# Editing a nanobody against a Toprim domain-containing protein

The target was a Toprim domain-containing protein from a Candidatus Woesearchaeota archaeon.

Target sequence: MEQLNQLKNLKNDEIIVVEGKNDMRALRKLGIDSSIFLLNNRYKSLVERSESLAKSSRVILLLDTDQKGQELTKQMQNHLKDQGVHVNTKLGKTLLRTAGCRTVESLASVLNKTG

Starting nanobody, numbered sequentially along the chain: QVQLQESGGGLVQAGGSLRLSCAASERTFRRHAIGWFRQAPGREREFLAQIGRSGKVTYYAESVKDRTTISRDNAKNTVYLEMNNLNADDTGIYFCAASEIIGSSEPSDFDYWGQGTQVTVSS

This is the structural model for those sequences.
């Protein structure tokens, strides 16, 4: 799967952004050892989370594609673009669509069962 | 084999500054985000700061961000914590820790821990 290979081969200064720990665990089960930033934080707003990422050369947003996930993706993309950060949303959307699921945390069980 | 080793602790005057070092094995350093916690006597470990593998993504506890800088030297496999304007409440054992993620302040999200270095702030 091309999108999975791209996520495994990210440069050291590229970072995957997911919502929470279950999403991260799913990616690790798929063999993705790339850098992962957790978006969920009880103490920080989305703007503040984007500020933590402001010096990244490239951010891959890998969020759910349901309605909540789409809103979150749009908000984070806008905040990151305002900071001058290069943002990729297409890789994650394509991966979830091709896998046939709408949540990141489901990727490992779906892709590991698909032969 | 030692995964993480802190250094640079000791006695510091109030109003002064500290600079702590966390040396890591090359494998741990390459694969992990490194964070700093501290623990005062009788209290739980408190998150201070975290830096990602590239050195470009940083995350700070709000209570200390105005006087704290975390940085990373990949050539030396070392992460530094600098903190200014110290006071008695900064006294404690300072730990570096390694995690496969960045953006978490929960101790349970850190897989490896150093032994800690004592910092004592005197008035």

Every structure and every change in binding described here was computed rather than measured.

## E100D/I102M

In the binder's CDR3, E100 made a salt bridge and a backbone hydrogen bond with target R28. I102 lay against target F37 and paired its backbone with those of I36 and L38.

Predicted affinity rose, and the mutant became the current lead. Both new residues kept these contacts, and M102 also reached target I15, while binder I101 lost target I36. Flexible methionine may have fitted this hydrophobic surface better, though this mutant alone could not separate the edits.

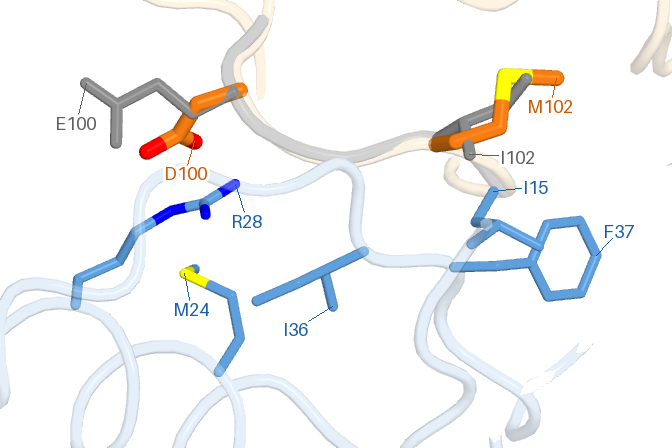
E100D/I102M, with old side chains in gray, new ones in orange, and target I15, M24, R28, I36 and F37 in blue. The close-ups each come from a single predicted structure, whose polar contacts are dashed; only those that persist from model to model count as bonds in the text.

## I101V

Binder I101, in CDR3, touched target M24 and L38. The edit was predicted to be beneficial and was carried forward. V101 kept L38 and traded M24 for I36, while binder R53 lost a hydrogen bond to target S34. The smaller side chain perhaps sat more easily against the target strand.

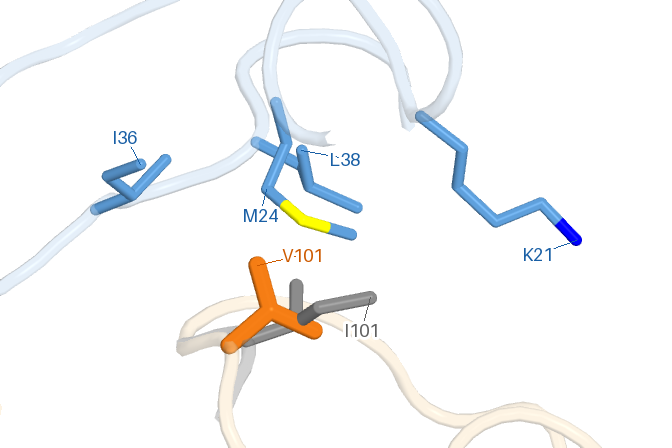
I101V with target K21, M24, I36 and L38.

## R53K/V57R

In CDR2, R53 hydrogen-bonded to the backbone of target D33, close to the like charge of R28. V57 rested on target F37 and L53.

The mutant was expected to be a far weaker binder than the current lead. K53 kept the hydrogen bond, but R57 exchanged both partners for target I15, and binder S54, K56 and T58 lost contacts. A long, charged side chain on a hydrophobic patch may have displaced the loop, although neither edit was tested alone.

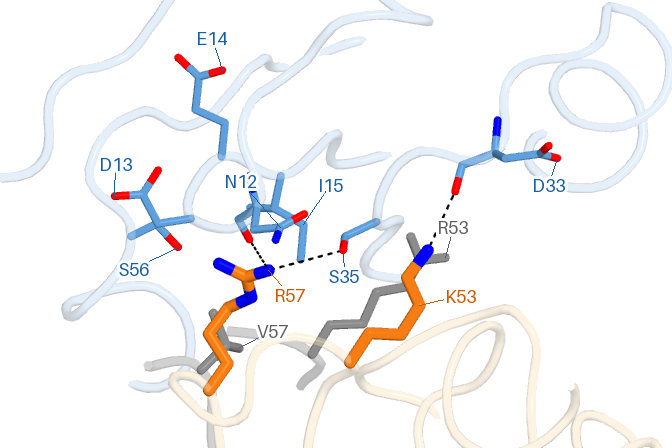
R53K/V57R with target D13, I15, D33 and S35.

## E106D

E106, in CDR3, formed a salt bridge with target R42. Shortening it was predicted to be neutral, and the current lead stayed. D106 paired with target K21 instead, so one salt bridge probably made up for the other.

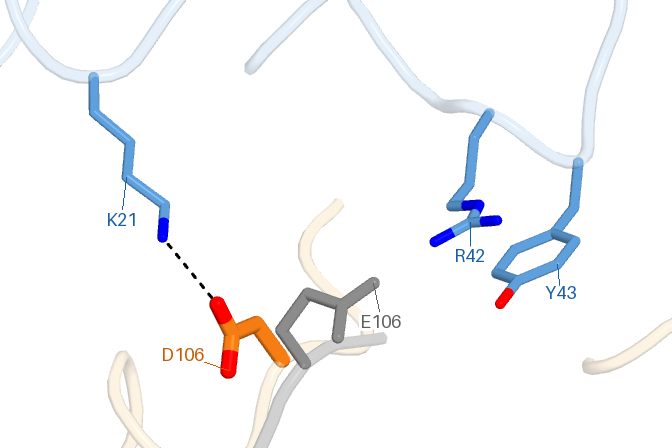
E106D with target K21, R42 and Y43.

## Y59K/M102T

Y59, in CDR2, hydrogen-bonded to target N41 and leaned on K44. Binder M102 covered target F37 and made backbone bonds with I36 and L38.

The mutant was far inferior by the score. It could not be placed reliably on the target, leaving no contacts to interpret. Lysine might have been repelled by target K44, and threonine might have been too small and polar for F37.

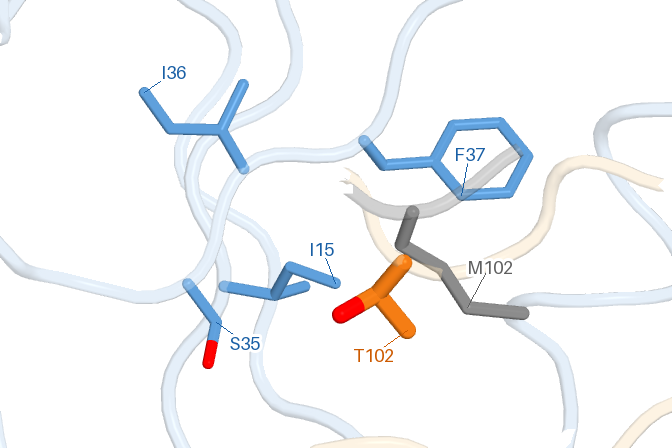
M102T with target I15, S35, I36 and F37.

## M102K

Here binder M102, the partner of target I36, F37 and L38, was changed alone. Predicted affinity fell steeply, and again no trustworthy complex emerged. Lysine resembles methionine in length and flexibility, so the likely problem was a charge on a hydrophobic surface.

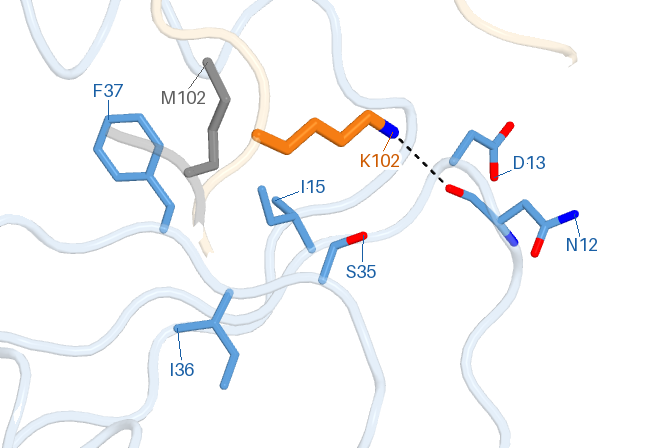
M102K with target D13, I15, I36 and F37.

## M102L

This edit put a branched hydrophobic residue where binder M102 met target F37. It was predicted to be deleterious. L102 kept both the backbone pairing and the F37 contact, so the contacts did not explain the loss. An unbranched chain may simply have adapted better to the surface.

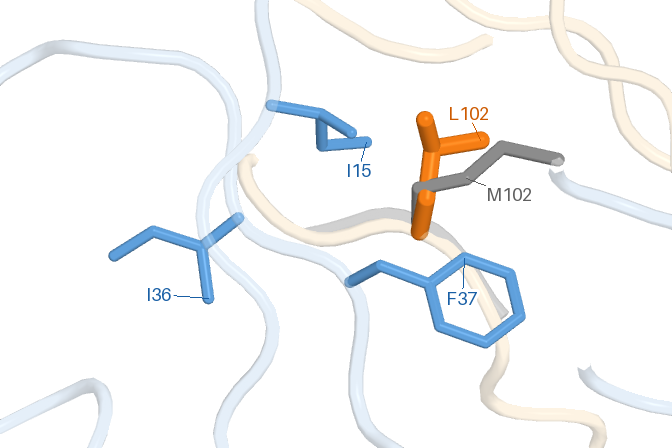
M102L with target I15, I36 and F37.

## R53N/G103M

Binder R53 bonded to the backbone of target D33, while G103, in CDR3, used its own backbone to bond with target N41 and R49.

A much weaker binder was predicted. N53 kept D33 and added target S35, and M103 gave up its hydrogen bonds to lie against target F37, S52 and L53. The nanobody shifted, and despite some gains elsewhere, its S54, K56 and V57 lost contacts. M103 may have crowded V57 away from F37, but R53N could also have contributed.

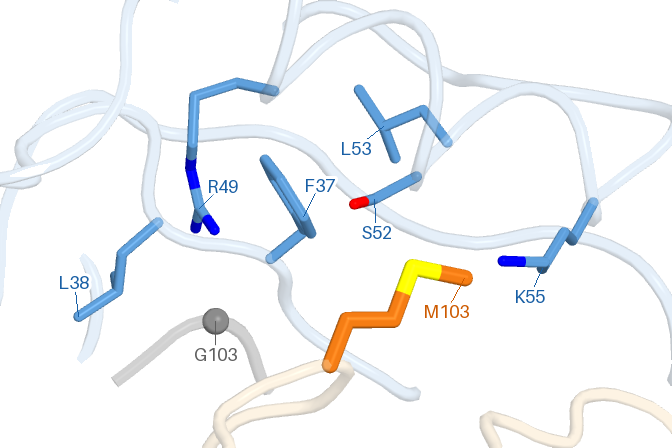
G103M with target F37, R49, S52 and L53.

## R53E/S54N

These CDR2 neighbors both touched acidic target residues: R53 the backbone of D33, and S54 D13.

The pair was predicted to be strongly deleterious. E53 moved to target S34 and the backbone of S35, and N54 only grazed target N12 and E14. Binder K56 and V101 each lost a contact. An added negative charge plausibly suited this acidic region poorly, though the edits were not separated.

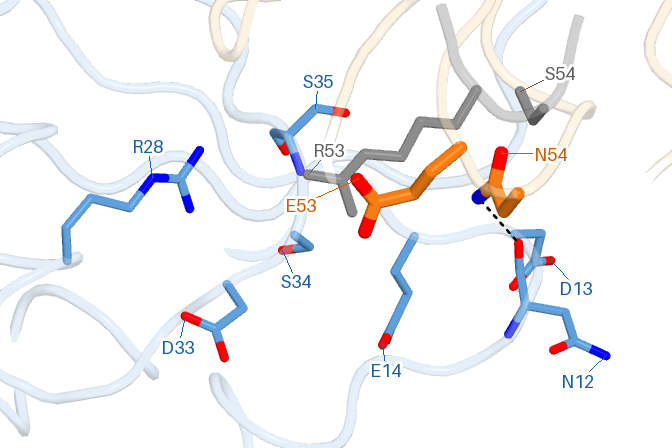
R53E/S54N with target N12, D13, E14, D33, S34 and S35.

## K56H

K56, in CDR2, lay alongside target K55. With histidine there, predicted affinity fell. H56 turned to target D13, and binder R53 and S54 gained contacts with target S35 and N12, but binder T58 lost its backbone bond to target S52. The new contacts apparently did not repay the loss of the old ones.

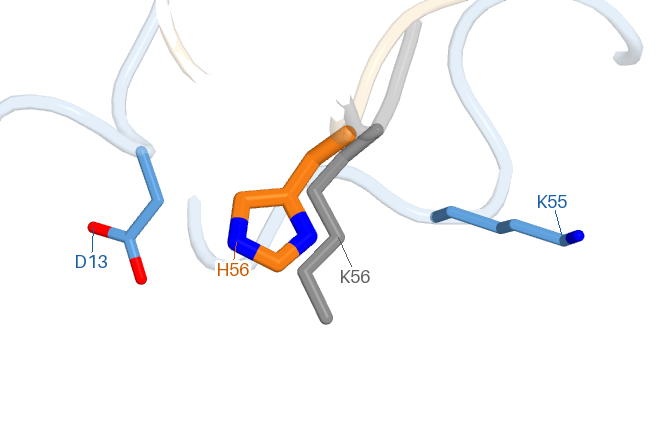
K56H with target D13 and K55.

## S54W

The binder's small S54 sat against target D13. The tryptophan mutant was inferior to the current lead by the score. W54 pressed on target N12 and bonded to its backbone, while binder K56 and T58 lost target K55 and S52. Making room for the ring probably drew CDR2 away from these residues.

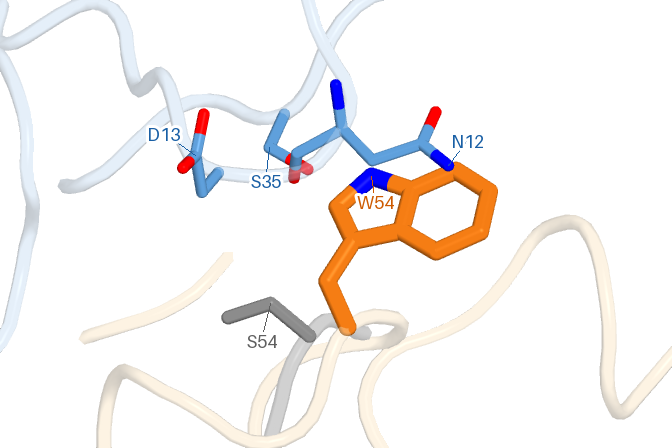
S54W with target N12, D13 and S35.

## M102I

This edit returned binder M102, lying on target F37, to the starting isoleucine. The result was expected to be a weaker binder. The contacts were unchanged, as with leucine, again suggesting a subtle preference of shape. It also implied that I102M had contributed to the gain from E100D/I102M.

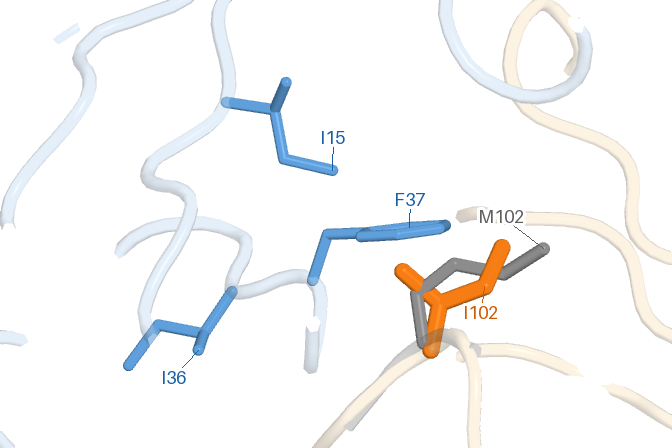
M102I with target I15, I36 and F37.

## S104T

S104, in CDR3, had no lasting contact with the target. The mutant was superior by the score and became the current lead. T104 had no consistent partner either, and binder G103 lost its bond to target N41, so the contacts left the gain unexplained. Threonine's branching might have steadied the loop.

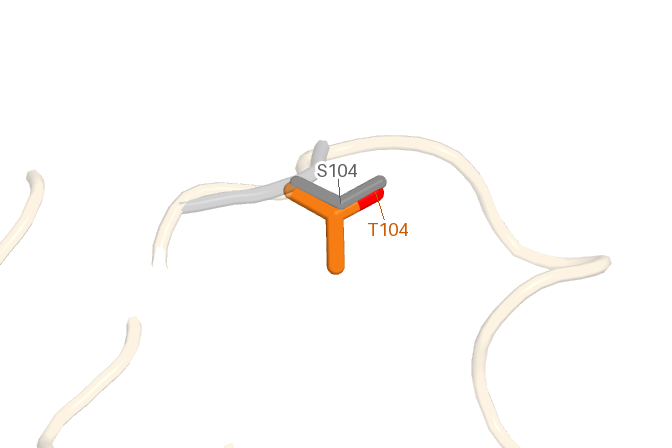
S104T, with no target residue near enough to be drawn.

## S105R/D109E

In CDR3, S105 only brushed target N41 and Y43, whereas D109 lay against target K21 and formed a salt bridge with it.

Predicted affinity fell sharply. R105 settled on Y43 and E109 kept both interactions with K21, so no lost contact accounted for the drop. Arginine may have been unwelcome near the target's positive R42 and K44.

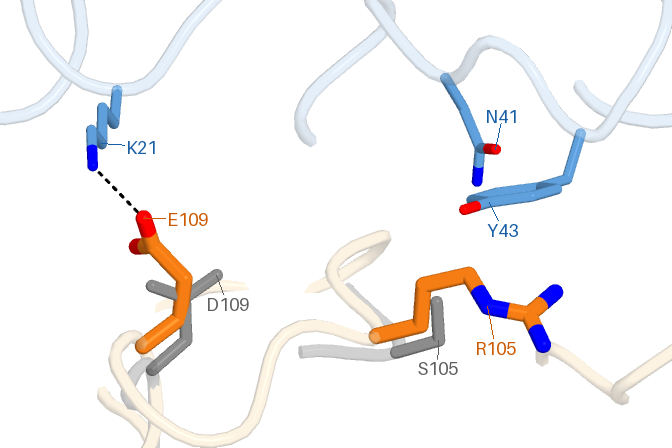
S105R/D109E with target K21, N41 and Y43.

## D109E

Binder D109, the partner of target K21, was next lengthened alone. This was predicted to be deleterious, though less so than the double edit, suggesting that S105R had added a cost. E109 retained the packing and the salt bridge, but its extra methylene perhaps made their geometry less favorable.

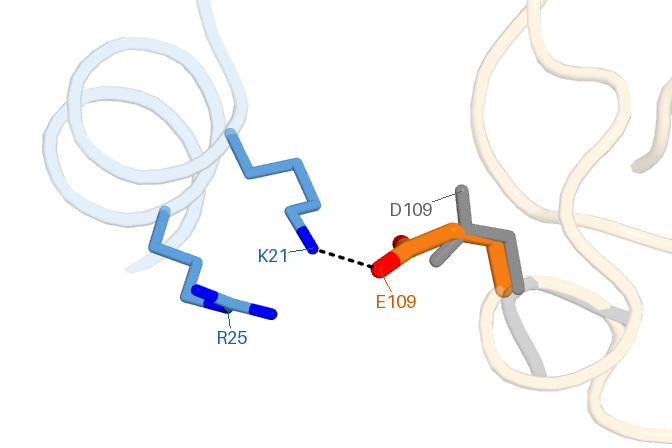
D109E with target K21 and R25.

## E106D in the T104 background

Binder E106 still paired with target R42 in the current lead. Predicted affinity was essentially unchanged by the edit, which was not kept. D106 again switched to target K21, apparently an even trade.

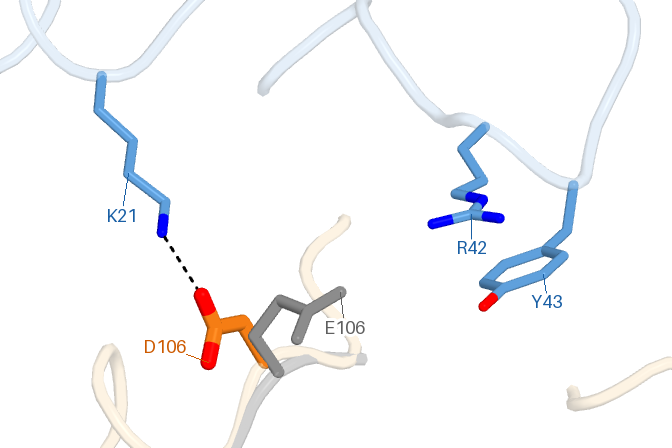
E106D beside target K21, R42 and Y43.

## R53D

Binder R53 bonded to the backbone of target D33 but lay near the positive R28. The charge-reversed mutant was expected to be a far weaker binder.

D53 bonded to target S35 instead, and the nanobody moved. Some new contacts formed, but binder S54, K56 and V57 lost target D13, K55 and F37, respectively. Losing the D33 bond, and placing an acid near that aspartate, probably outweighed any relief from R28.

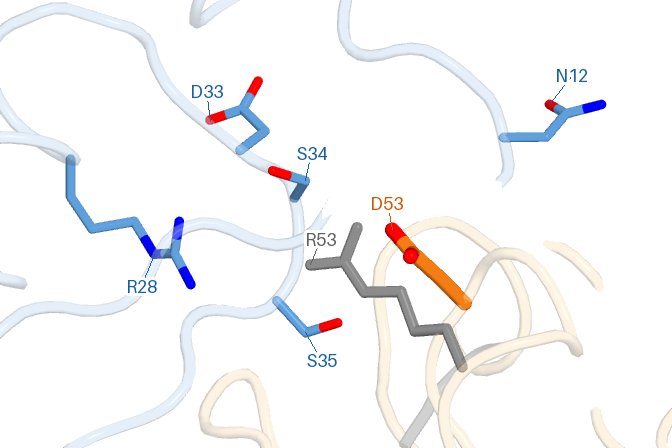
R53D with target R28, D33, S34 and S35.

## R31K

R31, in CDR1, made a salt bridge with target D33. The edit was predicted to be neutral, leaving the current lead in place. K31 formed the same bridge, suggesting that either positive side chain could serve.

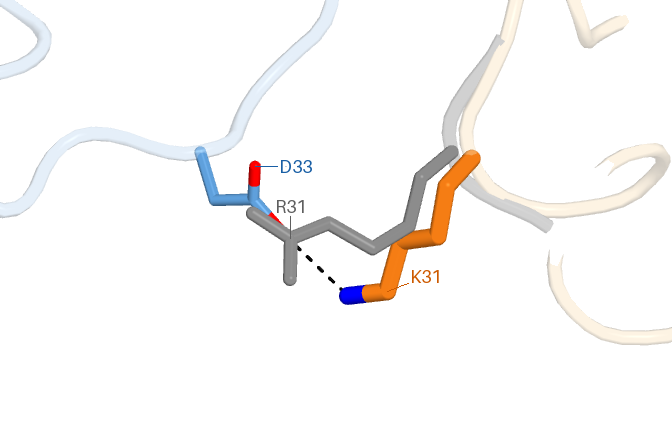
R31K with target D33.

## E100D/I101V/I102M/S104T and the target's preferences

The best design carried these four edits and was expected to be a far stronger binder than the starting nanobody.

Its sequence: QVQLQESGGGLVQAGGSLRLSCAASERTFRRHAIGWFRQAPGREREFLAQIGRSGKVTYYAESVKDRTTISRDNAKNTVYLEMNNLNADDTGIYFCAASDVMGTSEPSDFDYWGQGTQVTVSS

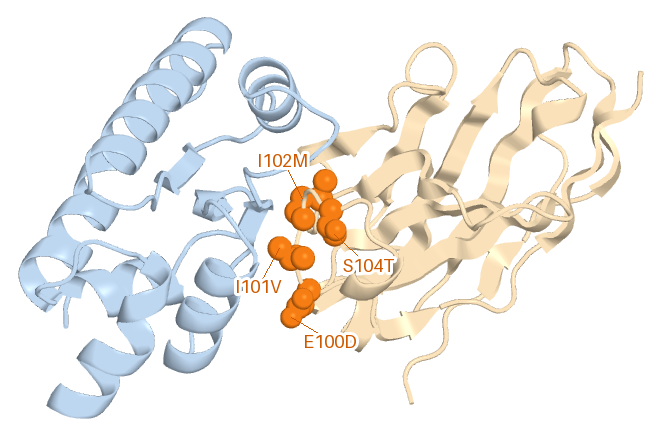
The whole complex, with the target in pale blue, the binder in pale orange and the E100D/I101V/I102M/S104T side chains as orange spheres.

The predictions favored a CDR3 whose backbone paired with the target strand from I36 to L38. On the binder, valine was preferred to isoleucine at 101, and methionine to leucine, isoleucine and especially lysine at 102. Threonine was favored at 104 without a steady contact. D100 and G103 made backbone bonds to target R28 and R49, though neither position was edited alone.

Around this core, the predictions favored aspartate over glutamate at binder 109, opposite target K21. They accepted either acid at 106, and either arginine or lysine at 31.

In CDR2, they favored the original residues: R53 at target D33, a small S54 at D13, K56 along K55, a hydrophobic V57 on F37 and L53, and Y59 at N41 and K44. Every mutant that altered this loop lost predicted affinity, although several carried two edits. The predictions argued against charge on the hydrophobic patch, an acid at binder 53, and new contacts gained at the expense of those CDR2 already made.